Interviewer: The target is a GAF domain-containing protein from Chengkuizengella, with this sequence: MGSLQPEIEKHLEGIRLLSSSDFAGFAILDHQEYIIRWKYVSGNRNDRYKRIKLRPGKGIAGQVIKHGRPVIFDSQYDKKLIDLREYPILLAESLEAVAAVPVTLKNAVAGVLMIGSRILRDFDKQTIELLESIAEQLGSMIQNYNSNDREIFQSLRKPNSNKTNRKLGG
The starting design is a minibinder with this sequence: SNPRADVLLKRIAEAGPPFKSFFKIALQVMTKEQLEYVLEELKKMLEKSEAEGSSEEFIEFLKELIEFTEELLKEM

Structure prediction before any mutation:
């Protein structure tokens, strides 16, 4: 298996298109730095997302990670209650509506999957259900990839590199 | 009249077998009406693919999605 990046990006493109959204993003919490970054995106207009660094509790992704609950800003939220300076991804991508859900690894919220629209809209029940299901799959993909990488990495540290007979764990 | 289903069908045709797990998840969240429509369109796509001589891998992929869609419909 190669890098996870192309597969994650294809999932983001898939959910973006199936939800009729303009943007999809996957943010990850780095536990060593305690910083959340938007690591993978689809439909972005620029690369400003790369410079966004959030702590749990801050921004869309920080709220999802801190509370373990979806955050939905759609046509029914009060815009006067939102300070856009606190939500850099909304500014960076000109988003008017978002739905973000937690991605769980090993019983902990480790990331966030978000879709966003540049026009104000609602996200129907089927769209939220799809978003949550894909978030669950992304968590499983990352957990399985990390287990496989650790096994491969251990093999590469040993001098006997030409003989690798390994079985993948679930 | 089935815009989400049409987007899914287009993605199935374009992205093919490597994206199979995503397609199965997308099917699982669809309504009965959407699944019935997708099933009919997948069968047409299979017939066309067989007539055009598409790869064995792609043909088996479509057969797998058809079977999966039929299983979902049986539970409804």
């Amino acid at each position: 298996m190669g890098s996870l990046q192309p597969e994650i990006e294809k999932h983001l493109e898939g959910i973006r298109l199936l939800s009729s959204s303009d943007f999809a993003g996957f943010a990850i919490l780095d536990h060593q730095e305690y910083i959340i970054r938007w690591k993978y995106v689809s439909g972005n207009r620029n690369d400003r997302y790369k410079r966004i660094k959030l702590r749990p509790g801050k921004g869309i992704a920080g709220q999802v990670i801190k509370h373990g609950r979806p955050v939905i800003f759609d046509s029914q939220y009060d815009k006067k209650l939102i300070d856009l300076r606190e939500y850099p991804i909304l500014l960076a991508e000109s988003l008017e509506a978002v739905a973000a859900v937690p991605v769980t690894l090993k019983n902990a919220v480790a990331g966030v999957l978000m879709i966003g629209s540049r026009i104000l809209r609602d996200f129907d029940k089927q769209t939220i259900e799809l978003l949550e299901s894909i978030a669950e799959q992304l968590g499983s993909m990352i957990q399985n990839y990390n287990s496989n990488d650790r096994e491969i990495f251990q093999s590469l540290r040993k001098p006997n590199s030409n003989k690798t007979n390994r079985k993948l764990g679930g | 009249s089935n815009p989400r289903a049409d987007v899914l069908l287009k993605r199935i045709a374009e992205a093919g077998p490597p994206f199979k797990s995503f397609f199965k998840i997308a099917l699982q969240v669809m309504t009965k009406e959407q699944l019935e429509y997708v099933l009919e369109e997948l069968k047409k796509m299979l017939e066309k693919s067989e007539a055009e001589g598409s790869s064995e891998e792609f043909i088996e992929f479509l057969k797998e999605l058809i079977e999966f869609t039929e299983e979902l419909l049986k539970e409804m």

Designer: Every structure and every binding effect discussed here is a computed prediction; nothing has been measured at the bench.

Interviewer: The first round puts a larger side chain on the binder's second helix, A26L. Is it tolerated without loss of affinity?

Designer: No, predicted affinity drops by a large margin, so the starting design stays the current lead. Ala26 makes only light contact with the target's Leu18 and Leu130. With leucine there, the model finds no dependable placement for the side chain. My inference is size: the space suits alanine and has little room for more.

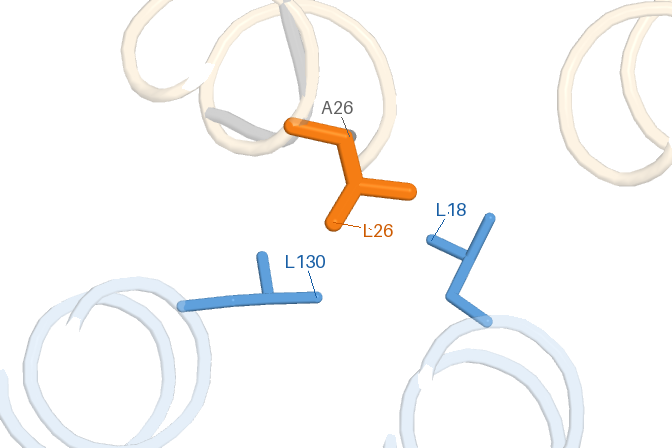
Close-up of A26L, with the old side chain in gray, the new one in orange and the target's Leu18 and Leu130 in blue; the variant is laid onto the earlier design's pose. Dashes in these pictures mark polar contacts in a single prediction; the discussion ignores those that don't recur across predictions.

Interviewer: Next is F22V, also on the binder's second helix. Would you class its effect on binding as increased, decreased or unchanged?

Designer: Increased, and by a large predicted margin, so F22V is carried forward. Phe22 reaches the target's His11, Gly14, Leu18 and Ile134; Val22 keeps only His11 and Gly14. Nearby, the binder's Arg11 now touches the target's Leu18, and the binder's Ser21 trades a hydrogen bond with the target's Gln137 for one with His11. Fewer contacts for a better prediction suggests that the smaller side chain fits more comfortably here.

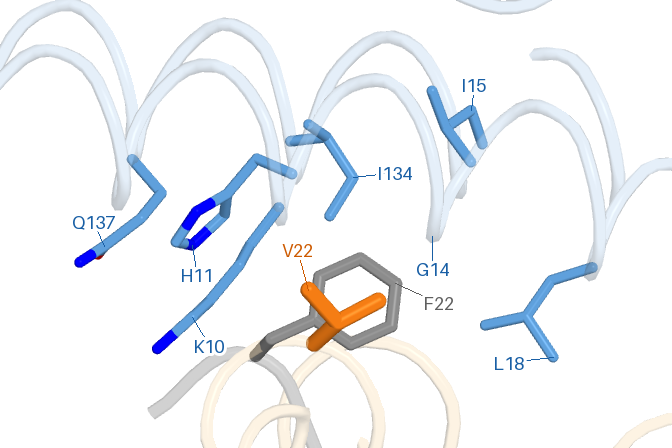
Close-up of F22V with the target's Lys10, His11, Gly14, Ile15, Leu18, Ile134 and Gln137.

Interviewer: On the binder's first helix, tell me what L8D does to affinity for the target.

Designer: It lowers it, with a large predicted loss, and the current lead is kept. Leu8 lightly touches the target's Leu18. Asp8 brushes Leu17, Leu18 and Ser20, while the binder's Arg4 loses its salt bridge with the target's Asp124 and its contacts with Gln126. The likely reason is that a negative charge is poorly matched to the two leucines.

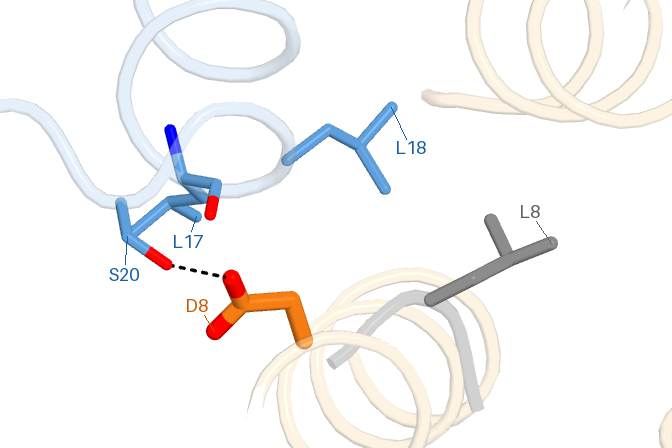
Close-up of L8D with the target's Leu17, Leu18 and Ser20, the old binder laid onto the new pose.

Interviewer: Then V29H, further along the second helix. What verdict would you give it for binding the target?

Designer: Unfavourable; predicted binding goes down, though not as steeply as with L8D, and the current lead stands. Val29 rests against the target's Glu129 and Leu130, and its backbone hydrogen-bonds to Gln126. His29 keeps all of that and adds contact and a hydrogen bond with the target's Ser133. The contacts therefore don't explain the loss. One possibility is that a polar ring is less at ease than valine beside Leu130.

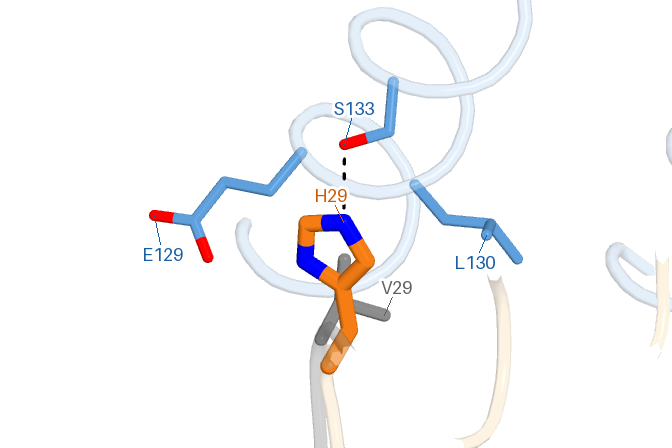
Close-up of V29H with the target's Glu129, Leu130 and Ser133.

Interviewer: The next round moves to the loop before the second helix, with F19D. Does that variant bind the target more tightly than the current lead does?

Designer: No, less tightly, and the predicted gap is large, so it is dropped. Phe19 lies against the target's Lys10, Glu13 and Gly14. The model can't settle Asp19 into a reliable position there. Aspartate lacks the broad hydrophobic surface of phenylalanine, and its negative charge should sit badly near Glu13.

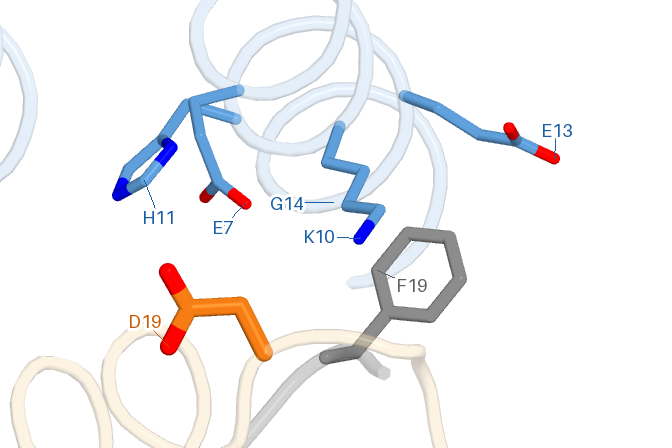
Close-up of F19D with the target's Glu7, Lys10, His11, Glu13 and Gly14, the variant laid onto the earlier design's pose.

Interviewer: Now a pair, R4S on the first helix and F19Q in the loop. Are they tolerated together without loss of affinity?

Designer: No, the prediction is a large loss, and neither substitution is kept. In the current lead, Arg4 forms a salt bridge with the target's Asp124 and hydrogen bonds with Gln126 and Thr127, while Phe19 covers Lys10, Glu13 and Gly14. Neither Ser4 nor Gln19 gets a trustworthy placement. Both replacements are polar and give up much of the original contact surface, which may be the problem, but the round can't say which one matters more.

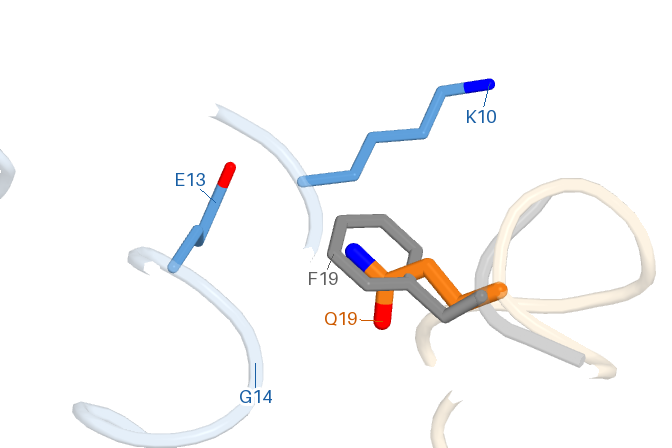
Close-up of F19Q with the target's Lys10, Glu13 and Gly14, the variant laid onto the earlier design's pose.

Interviewer: Another pair: R4Y on the first helix with M30L in a loop. Increased, decreased or unchanged?

Designer: Roughly unchanged, by prediction, so the current lead isn't replaced. Tyr4 gives up Arg4's salt bridge and hydrogen bonds, but stays against the target's Gln126 and gains Leu130. Residue 30 grazes Gln126 before and after. The binder's Arg11 also picks up a hydrogen bond to the backbone of the target's Leu17. Perhaps the new hydrophobic contact offsets the lost polar ones, though the two substitutions aren't separated.

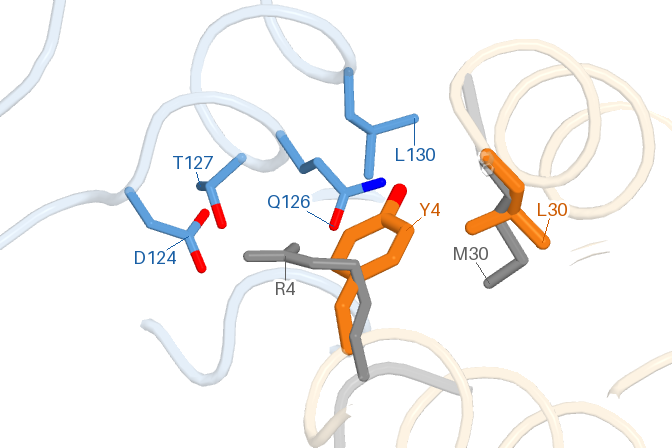
Close-up of R4Y and M30L with the target's Asp124, Gln126, Thr127 and Leu130.

Interviewer: Back to the loop for F19Y. What does it do to affinity for the target?

Designer: It leaves predicted affinity about where it was, so the current lead keeps Phe19. Tyr19 still covers the target's Lys10 and Glu13. It loses Gly14 and gains a hydrogen bond with Glu13. The ring is retained, which probably accounts for the similar result.

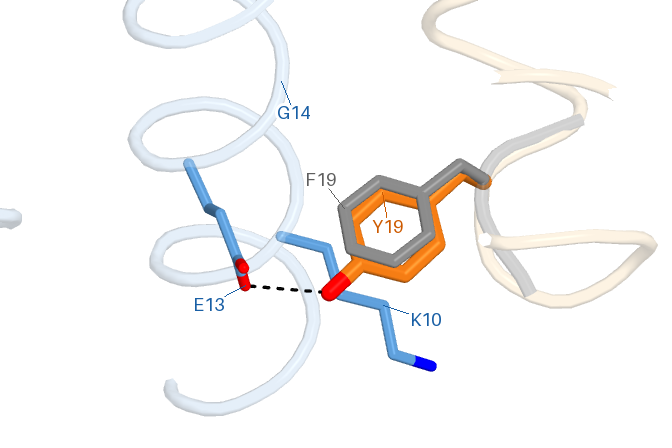
Close-up of F19Y with the target's Lys10, Glu13 and Gly14.

Interviewer: The next round returns to position 22, where the current lead has valine, with V22Y. What's your verdict?

Designer: Unfavourable; predicted binding falls a long way, and Val22 stays. Val22 sits against the target's His11 and Gly14, whereas the model offers no dependable position for Tyr22. Size is again the simplest inference, since the bulky phenylalanine originally at this position is also predicted to be much weaker than valine.

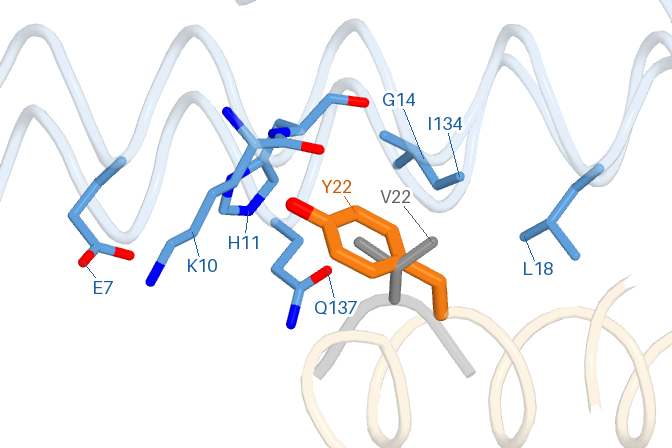
Close-up of V22Y with the target's Glu7, Lys10, His11, Gly14, Leu18, Ile134 and Gln137.

Interviewer: Next door is S21F, at the start of the second helix. Does it bind more tightly than the current lead?

Designer: No, much less tightly, according to the prediction, so it goes no further. Ser21 hydrogen-bonds to the target's His11. Phe21 can't make that bond and holds no lasting contact with the target. Losing a small polar group is the likely cost.

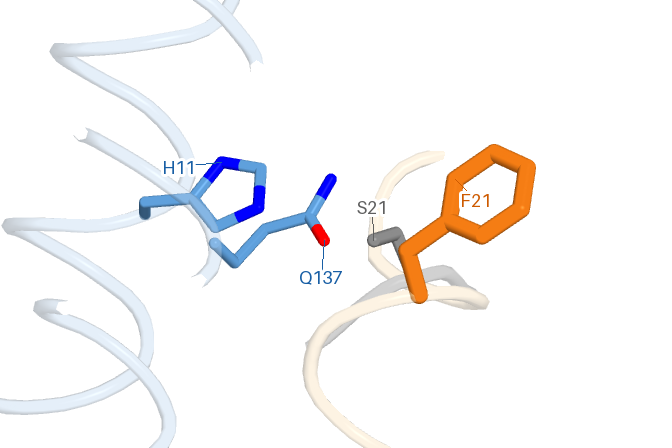
Close-up of S21F with the target's His11 and Gln137.

Interviewer: The following round combines V22L and A26I, both on the second helix. Is the pair tolerated?

Designer: No, predicted affinity is lost by a large margin, and the current lead is unchanged. Val22 touches the target's His11 and Gly14, and Ala26 lightly meets Leu18 and Leu130. The model places neither Leu22 nor Ile26 with any assurance. Both side chains are larger than the ones they replace, so crowding is a reasonable guess, but the blame can't be divided between them.

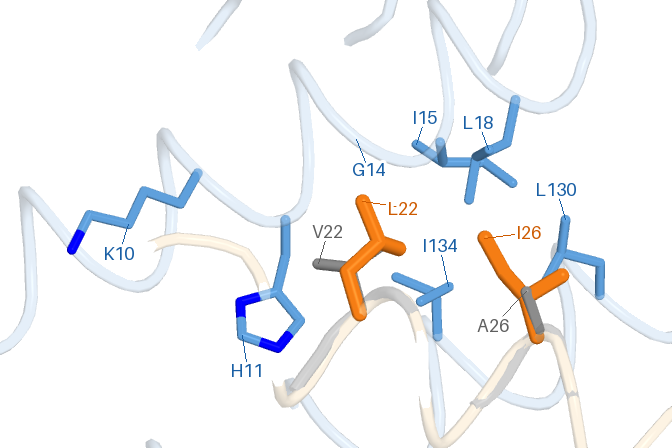
Close-up of V22L and A26I with the target's Lys10, His11, Gly14, Ile15, Leu18, Leu130 and Ile134, the variant laid onto the earlier design's pose.

Interviewer: On the first helix, R4M comes together with V7I. How would you class the effect?

Designer: Increased: the pair is predicted to bind better, and both substitutions join the current lead. Met4 drops Arg4's salt bridge with the target's Asp124 and its hydrogen bonds, but stays on Gln126 and adds Leu130. Ile7, like Val7, rests on the target's Leu18. Extra hydrophobic surface near those leucines may help. The round doesn't show how much each substitution contributes.

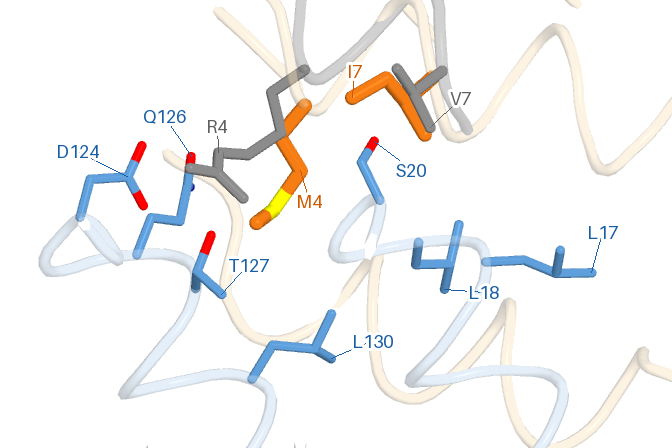
Close-up of R4M and V7I with the target's Leu17, Leu18, Ser20, Asp124, Gln126, Thr127 and Leu130.

Interviewer: Starting from that lead, what do M4Y and R11K, both on the first helix, do to affinity?

Designer: They lower it, with a large predicted drop, so Met4 and Arg11 remain. The listed contacts don't explain why. Tyr4 still meets the target's Gln126 and Leu130, just as Met4 does, and Lys11 still lies along Leu17 and Leu18, as Arg11 does. With both changed at once, I can't assign the loss to either.

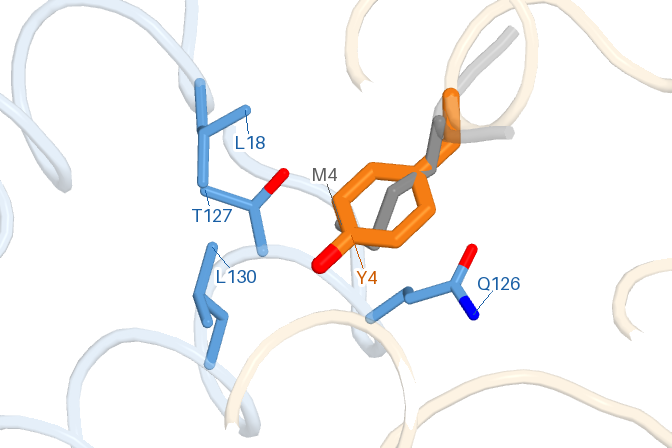
Close-up of M4Y with the target's Leu18, Gln126, Thr127 and Leu130.

Interviewer: What verdict does I25E get, in the middle of the second helix?

Designer: Unfavourable; binding is predicted to go down sharply, and Ile25 is retained. Ile25 lies against the target's Ser133, Ile134 and Gln137. Glu25 still touches Ile134 and Gln137, and forms a hydrogen bond with Ser133. That bond evidently doesn't rescue the prediction. I'd infer that a charged group is costly beside the hydrophobic Ile134.

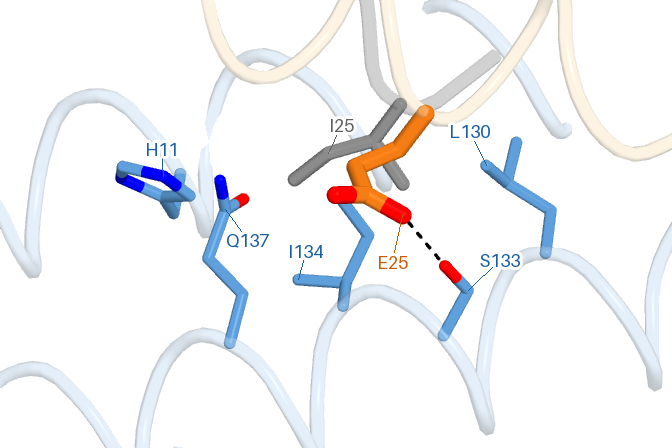
Close-up of I25E with the target's His11, Leu130, Ser133, Ile134 and Gln137.

Interviewer: The loop comes up again with F19H. Does this one bind the target more tightly than the current lead?

Designer: No, far less tightly by prediction, so Phe19 stays. Phe19 covers the target's Lys10, Glu13 and Gly14, while His19 is left with a hydrogen bond to Glu13. Histidine has a ring too, but a smaller and more polar one, which probably covers this patch less well than phenylalanine or tyrosine.

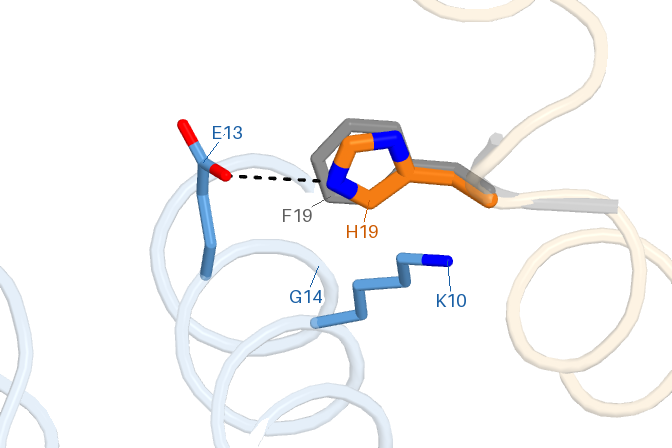
Close-up of F19H with the target's Lys10, Glu13 and Gly14.

Interviewer: And M4T, on the first helix: tolerated without loss of affinity?

Designer: No, the model predicts a large loss, and Met4 is kept. Met4 reaches the target's Gln126 and Leu130. Thr4 has no placement worth trusting. Threonine is shorter and more polar, so it probably can't supply the same hydrophobic contact.

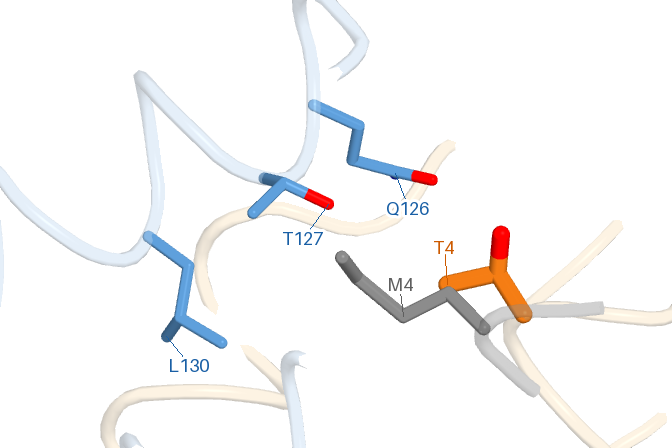
Close-up of M4T with the target's Gln126, Thr127 and Leu130, the variant laid onto the earlier design's pose.

Interviewer: Then R11M, on the same helix. Increased, decreased or unchanged?

Designer: Increased; predicted binding improves, and R11M enters the current lead. Arg11 and Met11 both lie along the target's Leu17 and Leu18. Around them, the binder's Ile7 gains contact with Leu17, while Phe19 gives up Gly14. An uncharged, flexible side chain is plausibly a better match for two leucines than a charged one.

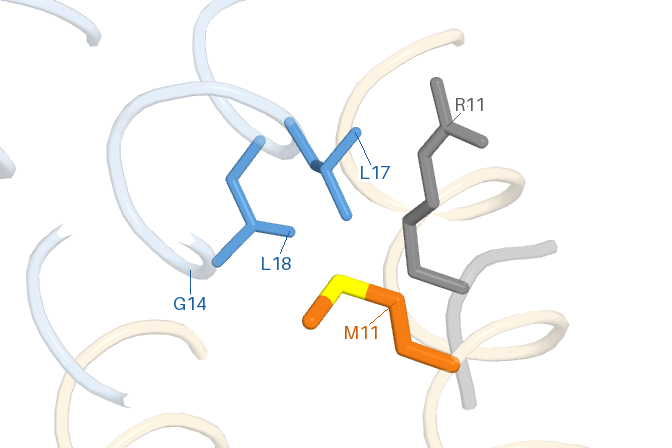
Close-up of R11M with the target's Gly14, Leu17 and Leu18.

Interviewer: The next round pairs L8T on the first helix with A26L on the second. What does that do to affinity?

Designer: It lowers it, again by a large predicted margin, and the current lead stands. Leu8 and Ala26 each make slight contact with the target's Leu18, and Ala26 also meets Leu130. Neither Thr8 nor Leu26 is placed reliably. A26L alone is also predicted to be much worse, so the added bulk may be enough to account for this. The part played by L8T stays unknown.

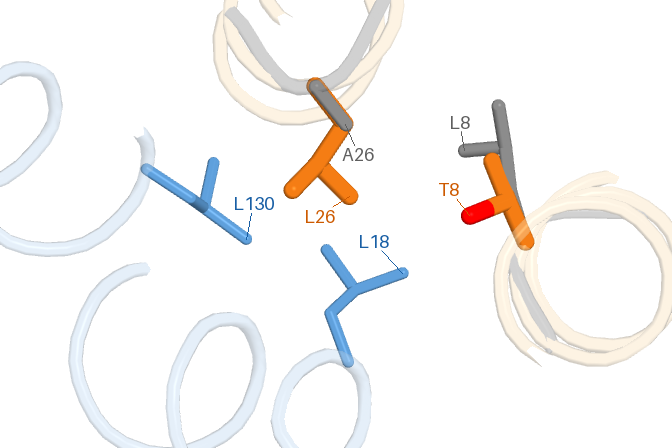
Close-up of L8T and A26L with the target's Leu18 and Leu130, the variant laid onto the earlier design's pose.

Interviewer: Where does that leave the design?

Designer: The overall best carries R4M, V7I, R11M and F22V, and is predicted to bind far better than the starting design. Its sequence is: SNPMADILLKMIAEAGPPFKSVFKIALQVMTKEQLEYVLEELKKMLEKSEAEGSSEEFIEFLKELIEFTEELLKEM

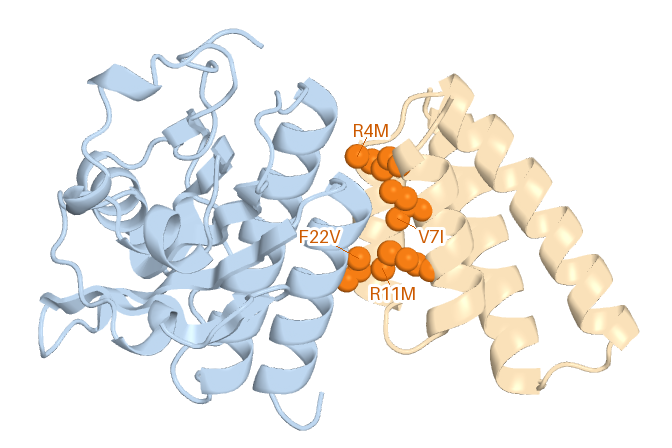
The whole final complex, with the target in pale blue, the binder in pale orange, and the side chains that differ from the start as orange spheres.

Interviewer: So what does this target want from a binder?

Designer: The predictions favor hydrophobic side chains along the binder's first helix, facing the target's Leu17, Leu18 and Leu130. Methionine is the preferred choice at position 11. At position 4 it is also favored: threonine does far worse, while tyrosine has been tried only alongside other changes. Isoleucine at 7 arrived with Met4, so its own value is uncertain. Position 8 should avoid aspartate.

In the loop, position 19 wants phenylalanine or tyrosine over the target's Lys10 and Glu13; aspartate and histidine are predicted to be poor substitutes.

On the second helix, small size matters at two places. Valine is favored at 22, ahead of phenylalanine and tyrosine, and alanine at 26, ahead of leucine. Serine at 21 keeps a hydrogen bond with the target's His11, which phenylalanine loses. Isoleucine at 25 suits the surface around Ile134, where glutamate does not. Valine at 29 is preferred to histidine, for reasons the contacts leave open.

The broader caution is that an added contact is no guarantee. V29H and I25E each gain a hydrogen bond and are still predicted to bind less well, while F22V gives up contacts and is predicted to bind much better.